Nanobody design against an ArnR1-like winged helix-turn-helix protein

The target was an ArnR1-like winged helix-turn-helix domain-containing protein from a Candidatus Bathyarchaeota archaeon.

Target sequence: MSRGVRRKTILPETAEVFYKGRWIKASEIVPERVPKTKIEEARNEIVRRVISEIQSSSESSLTRPELIKICEDVSKERGLKRRVNYRFLLERGILGRLKGTRRYFLTEKAKEIYPELFAS

Starting nanobody, numbered sequentially along the chain: QVQLQESGGGLVQAGGSLRLSCAASGSTSGIILYGWYRQAPGKQRELLASIQFSGNTNYADSVKDRFTISRDNAKNTVYLQINSLKPEDTAVYYCNSIAQRGPTDVYAYWGQGTQVTVSS

Predicted starting complex, target first:
């Protein structure tokens, strides 16, 4: 199961793993919350909106102006001086560009990284 | 390469129904989306419905209540059920697929189309 996942092996509850310098039971592992920067919080919101809009779009894709609009809206809402660039969506493999066009589609990697954002 | 073969078109009376099929063959791994389009003479090709790898479906507003897209992954086949047909639905209907072939690139593949003719 990939909920918040790097590929975790399923272990018995009594199994022990070495974590942060000590042996603990596998059942005691709690994922750490990483502090977010202002830019990373904006990127996370952009990801949520992009996935939501593609899933509800009759075209199942977004154009470059639509991507820019989402980035612009989120950046303004969060008080950023500069618009967050949509290119991180490609760099993270969340979107693929249809060759010869300005249309962008969700990849399977998007569901791998953000499984919680896809309806079951 | 992906090859797409549409079938199920034909002549039908207004108010009738047809089920279109699109069988995919060749390198079908990496397909992230199937779509159905139509093109009437003198008009631009229009997107009607799509189904993403996640199972998520989308429809054009003009057909939302009458058309249903579905997929049989075991047969690599996508379907379009078209109900309550009107003379303005007369067109060549095309299947397309989008397949991921690299980390940031996706490619489109098209069938040759199947004619649907709705008589009044």

All structures and binding effects described here were computed, not measured.

The first step, N56S in the nanobody's CDR2, left the modelled interaction about as strong as before. The asparagine had rested against target Q55 and hydrogen-bonded to its backbone, whereas the shorter serine hardly reached it. That bond apparently contributed little, and the parent sequence stayed unchanged.

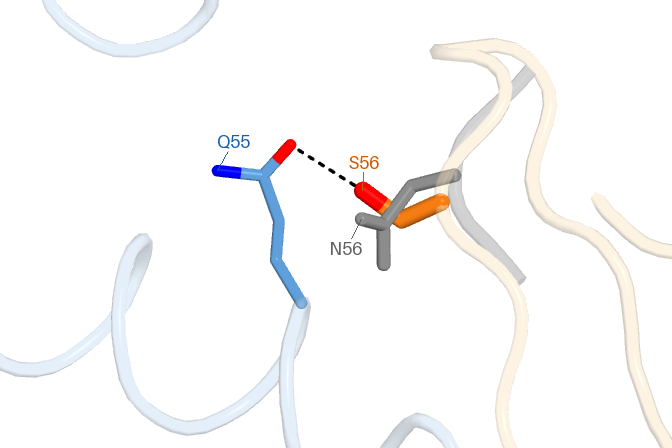
N56S beside target Q55, with the old side chain in gray, the new one in orange and the target in blue. These views use one predicted model apiece and draw its polar contacts as dashes; the text follows the consensus of the predictions, so the two can differ.

A108S, in CDR3, was disfavored by the calculation and dropped. Alanine and serine both only grazed target L98, and binder V106 even gained contact with target R97, so the contacts did not explain the loss.

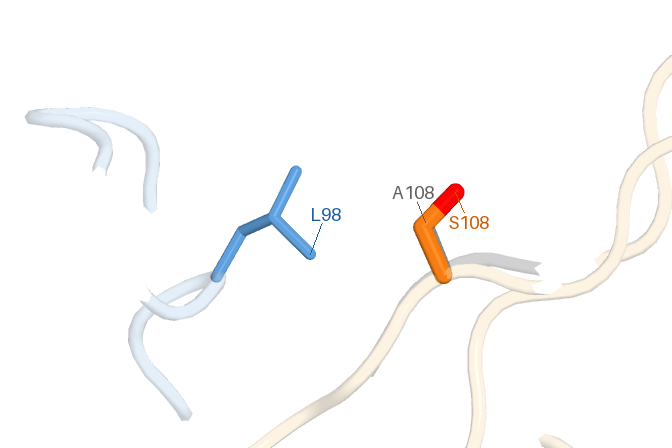
A108S beside target L98.

Pairing I32V in CDR1 with N58K in CDR2 made the modelled interaction far weaker, with no reliable bound structure. Binder I32 had been peripheral, but N58 had hydrogen-bonded to target S60 and the backbones of Q55 and S57. A long, charged lysine would struggle to reproduce that compact network, although the paired swap left the cause open.

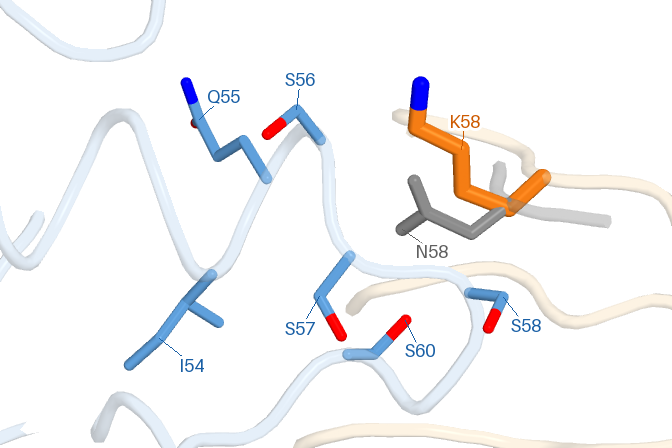
N58K with target residues I54 to S58 and S60.

S54Y, in CDR2, was expected to hurt. The serine had leaned on target F118, and the tyrosine also reached target Q55, L106 and K111. Meanwhile binder F53 lost its packing against target L106, and binder N56 against Q55. The ring may have gained its contacts by crowding its neighbors, and serine was retained.

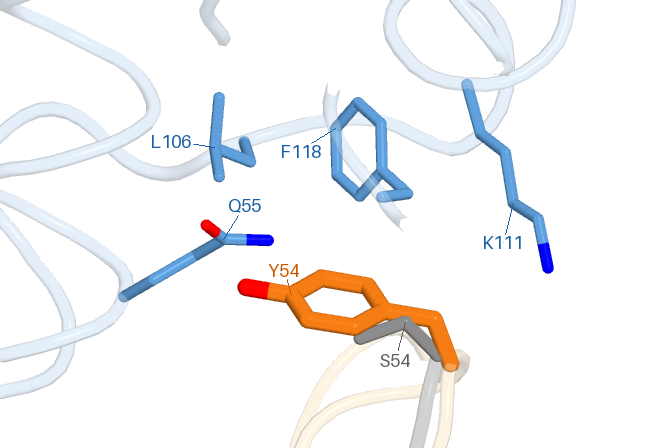
S54Y among target Q55, L106, K111 and F118.

The calculation strongly disfavored L33F in CDR1 together with I98F in CDR3, and gave no dependable placement for the nanobody. Both original side chains had packed against F105 on a target strand. Aliphatic residues suit such an aromatic surface, and there may have been too little room for the added rings.

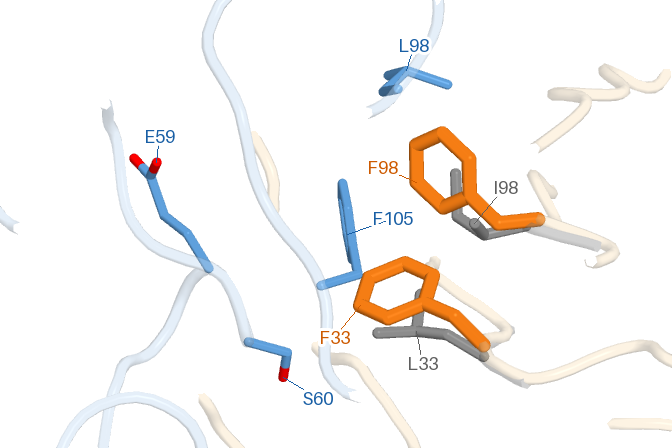
L33F and I98F overlaid on the parent's pose, with target E59, S60, L98 and F105.

With I98Y and D105I, both in CDR3, the modelled interaction again became much weaker and the binding geometry uncertain. Binder I98 had lain against target F105, while binder D105 had only brushed target R97. Either extra bulk at 98 or the loss of an acid near that arginine could have been responsible.

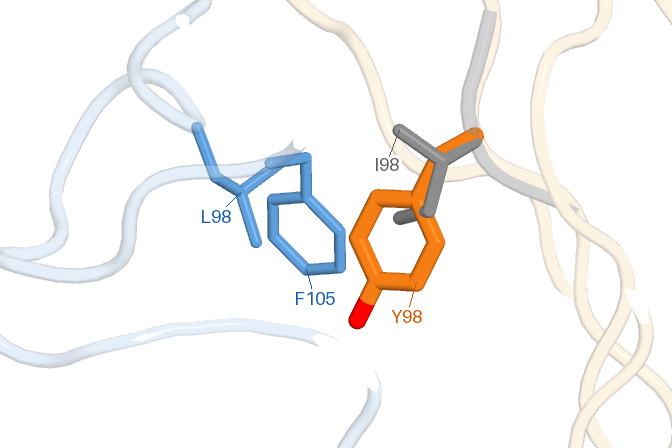
I98Y overlaid on the parent's pose, with target L98 and F105.

F53L in CDR2, combined with D105F, was expected to hurt badly and yielded no trustworthy complex. Binder F53 had spanned target L106, T107, E108, K111 and F118. Leucine is also hydrophobic but lacks the broad, flat face that probably suited this patch. Its effect could not be separated from that of removing the aspartate.

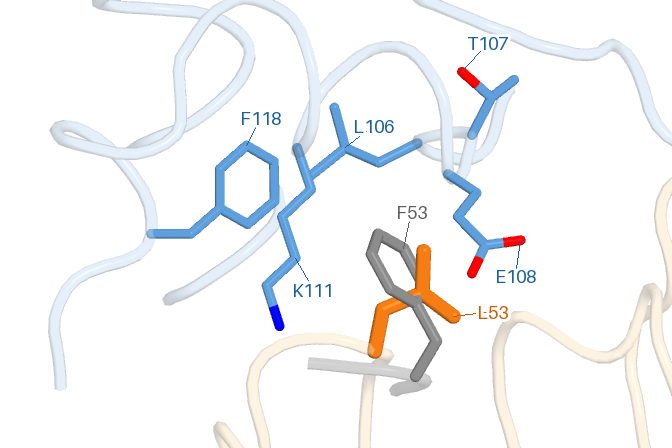
F53L against target L106, T107, E108, K111 and F118.

F53R with I98M was also heavily disfavored, leaving the pose unresolved. Arginine might in principle pair with target E108, but it would bring positive charge close to target K111 and the nonpolar L106 and F118. Methionine, meanwhile, replaced a branched contact on target F105 with a more flexible one. Either could have mattered.

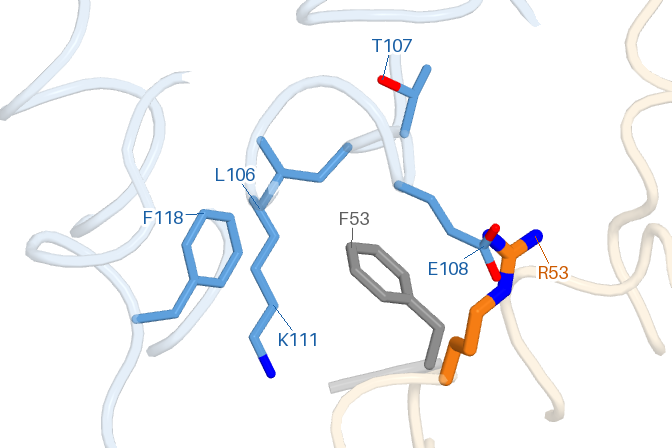
F53R overlaid on the parent's pose, with target L106, T107, E108, K111 and F118.

Swapping I31L in CDR1 and D105V in CDR3 weakened the modelled interaction severely, and no convincing pose emerged. The original residues had only skimmed target E108 and R97, respectively, so direct contacts explained little. The repeated losses with hydrophobic residues at binder position 105 hinted that aspartate supported the loop's shape or complemented nearby positive charge.

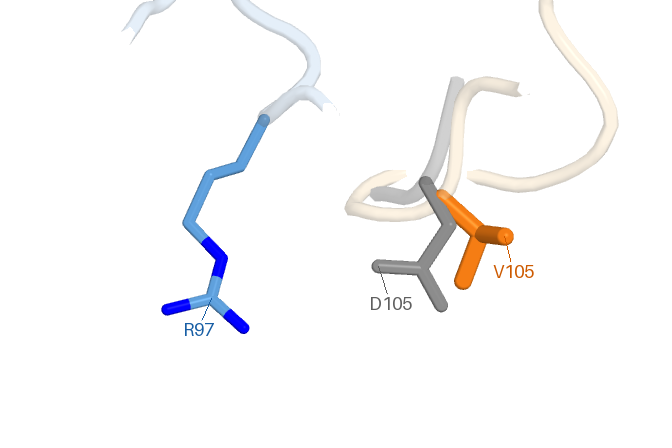
D105V overlaid on the parent's pose, with target R97.

Y59F in CDR2 and Y107Q in CDR3 were together favored by the calculation. Either ring at binder position 59 made only glancing contact with target S58, and the glutamine gave up the tyrosine's packing on target K99 for a faint touch on L98. The contacts offered no clear reason for the gain. Both swaps entered the parent sequence.

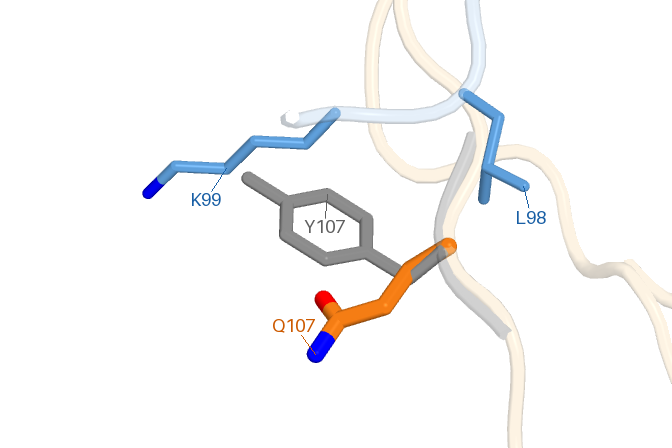
Y107Q near target L98 and K99.

I32P with N56D was expected to hurt greatly, and the nanobody could not be placed with confidence. Binder I32 had sat at the edge of target F105, L106 and E108, where proline might have distorted CDR1. Aspartate at binder position 56 could not donate asparagine's hydrogen bond to the target Q55 backbone. Serine had lost that bond harmlessly, so the proline or the new charge seemed likelier causes.

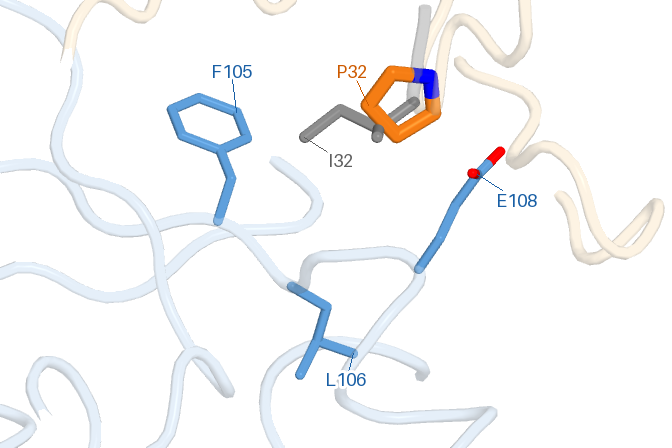
I32P overlaid on the parent's pose, with target F105, L106 and E108.

The modelled interaction grew stronger with T104P in CDR3. Proline kept the threonine's packing on target L90 and its backbone hydrogen bond with target R97. Further along the loop, binder D105, V106 and A108 settled against target K99, R97 and L98, respectively, although V106 lost its backbone bond with K99. Proline restricts the backbone and may have held CDR3 in a shape suited to the target strand. It joined the parent sequence.

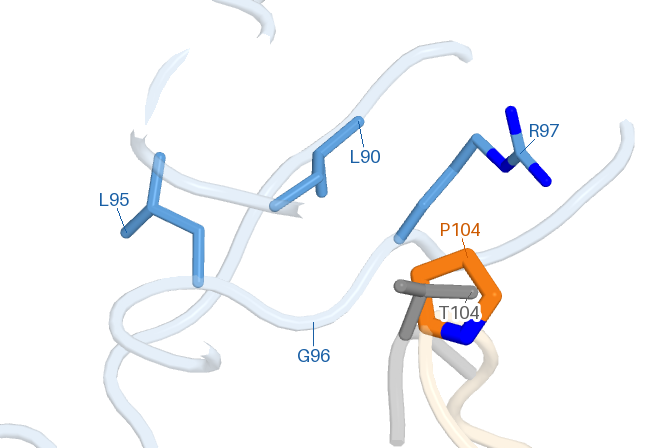
T104P beside target L90, L95, G96 and R97.

Reverting with F59Y while adding Q100N in CDR3 made no appreciable difference to the calculation. Binder position 59 remained marginal. The asparagine kept the glutamine's contact with target T107 and added a hydrogen bond to target E108, and binder I32 also reached T107. However, packing was lost on target S60, L90 and R97, perhaps cancelling those gains. Neither swap was kept.

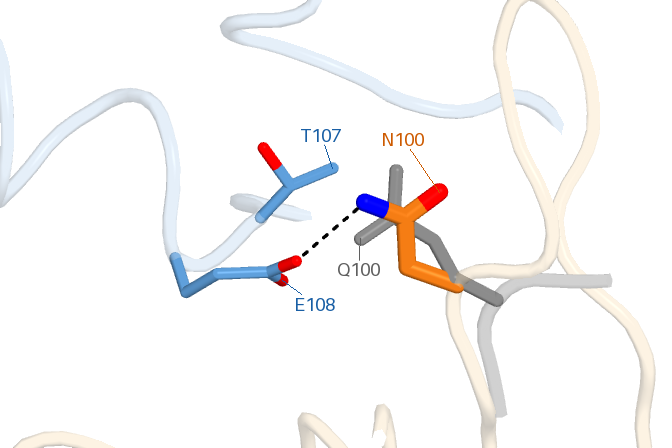
Q100N beside target T107 and E108.

V106L and the reversion Q107Y, both in CDR3, were expected to help. Like valine, the leucine lay against target G96, R97 and L98, but it also reached target F105, and its backbone bond with K99 returned alongside the one with R97. The tyrosine again packed on target K99, and binder I98 gained target L98, while some packing elsewhere was lost. The longer leucine plausibly filled this hydrophobic patch better, though the credit belonged to the pair. Both passed into the parent sequence.

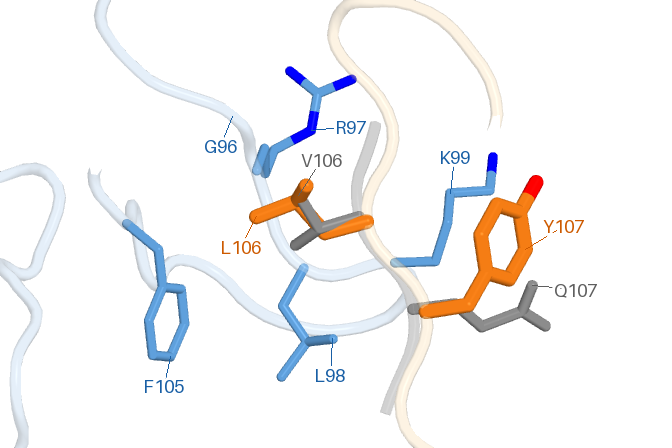
V106L and Q107Y with target G96, R97, L98, K99 and F105.

The double swap P104Y and D105Y gave a weaker modelled interaction and was set aside. Binder Y104 packed on target L90 and preserved the backbone bond with R97, but Y105 lost the aspartate's contact with target K99 and scarcely met R97. Giving up proline's rigidity, an acid beside a lysine, or both may have outweighed the packing by the new ring.

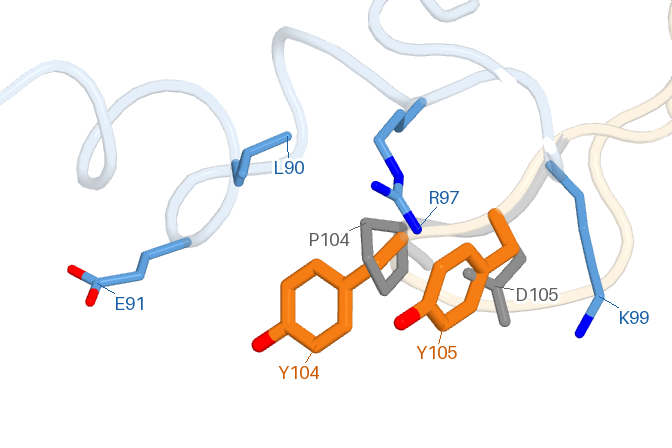
P104Y and D105Y with target L90, E91, R97 and K99.

S50Q in CDR2 with A108E in CDR3 was expected neither to help nor to hurt. The glutamine maintained the serine's hydrogen bond to target S60 and added contact with E59, while the glutamate packed on target L98. Binder N58, however, lost its bond to the target Q55 backbone and its packing on S57. This looked like an even trade, and the parent sequence stood.

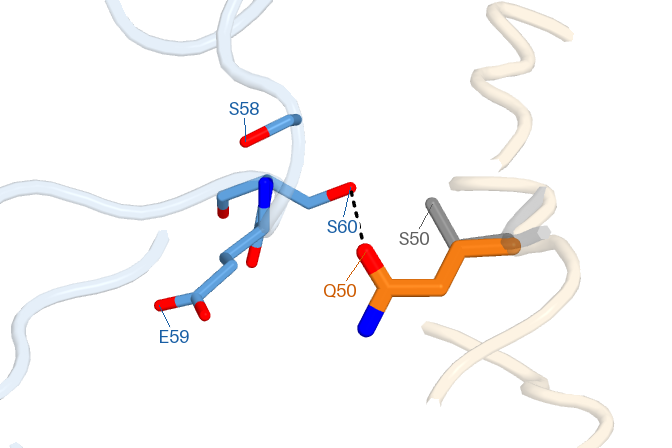
S50Q beside target S58, E59 and S60.

On its own, L106Y in CDR3 was strongly disfavored, with no credible bound pose. The leucine had fitted among target G96, R97, L98 and F105 while its backbone paired with the target's. Since valine and leucine had both been accommodated, tyrosine was probably too large or too polar for the space, and it was not adopted.

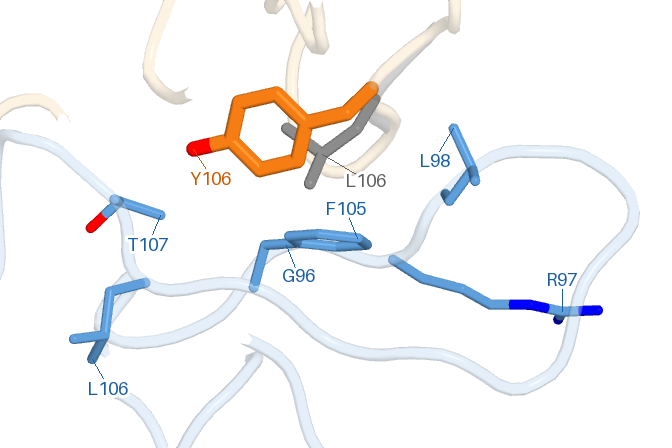
L106Y with target G96, R97, L98, F105, L106 and T107.

N58H weakened the modelled interaction and was not retained. Histidine still touched target S58 but made none of the asparagine's hydrogen bonds to target Q55, S57 and S60, and framework L47 of the binder lost contact with target E59. Consistent with the earlier lysine variant, this suggested that a small amide suited the site where the target helix gives way to a loop.

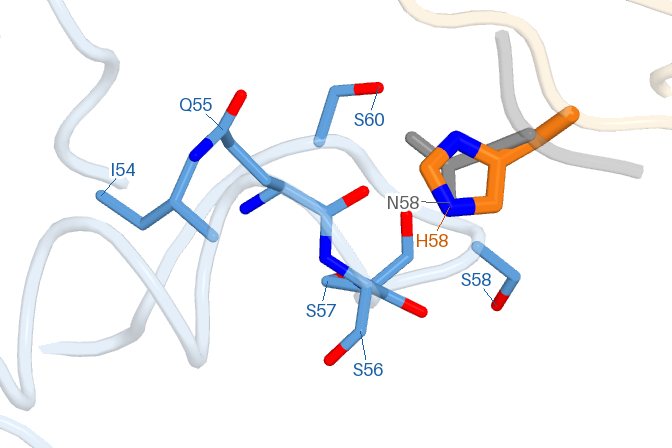
N58H with target residues I54 to S58 and S60.

The best design carried Y59F, T104P and V106L, with Y107 restored. Its interface was predicted with confidence, and its modelled interaction was far stronger than that of the starting nanobody.

Final sequence: QVQLQESGGGLVQAGGSLRLSCAASGSTSGIILYGWYRQAPGKQRELLASIQFSGNTNFADSVKDRFTISRDNAKNTVYLQINSLKPEDTAVYYCNSIAQRGPPDLYAYWGQGTQVTVSS

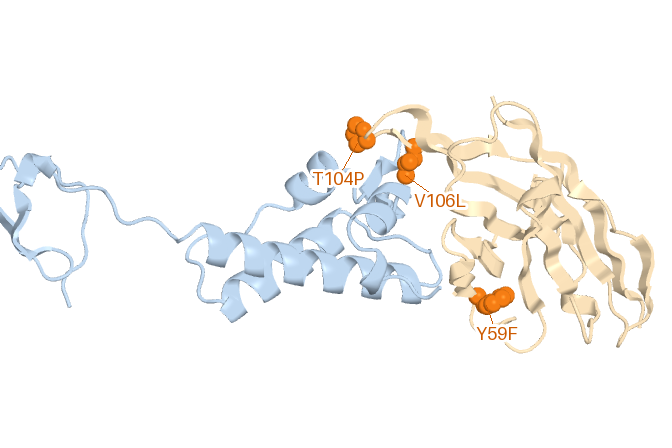
The final complex, with the target in pale blue, the binder in pale orange and side chains that differ from the start as orange spheres.

For this target, the predictions favored a CDR3 that paired its backbone with target R97 and K99, with proline at binder position 104 and a medium aliphatic side chain at 106. The best design had leucine there, joining binder I32, L33 and I98 around target F105, while binder D105 and Y107 lay against target K99. In CDR2, the predictions favored keeping F53 across the patch formed by target L106, K111 and F118, a small residue at 54, and N58 bonded to the stretch from target Q55 to S60. Binder position 50 could supply its bond to S60 with serine or glutamine, and 56 tolerated serine.

The predictions argued against tyrosine at binder positions 54 and 106, histidine at 58 and serine at 108. On the less certain evidence of paired swaps, they also argued against replacing binder F53 or D105 and against aromatic rings at 33 and 98. Added contacts did not reliably strengthen the modelled interaction, particularly when they came at the expense of existing ones.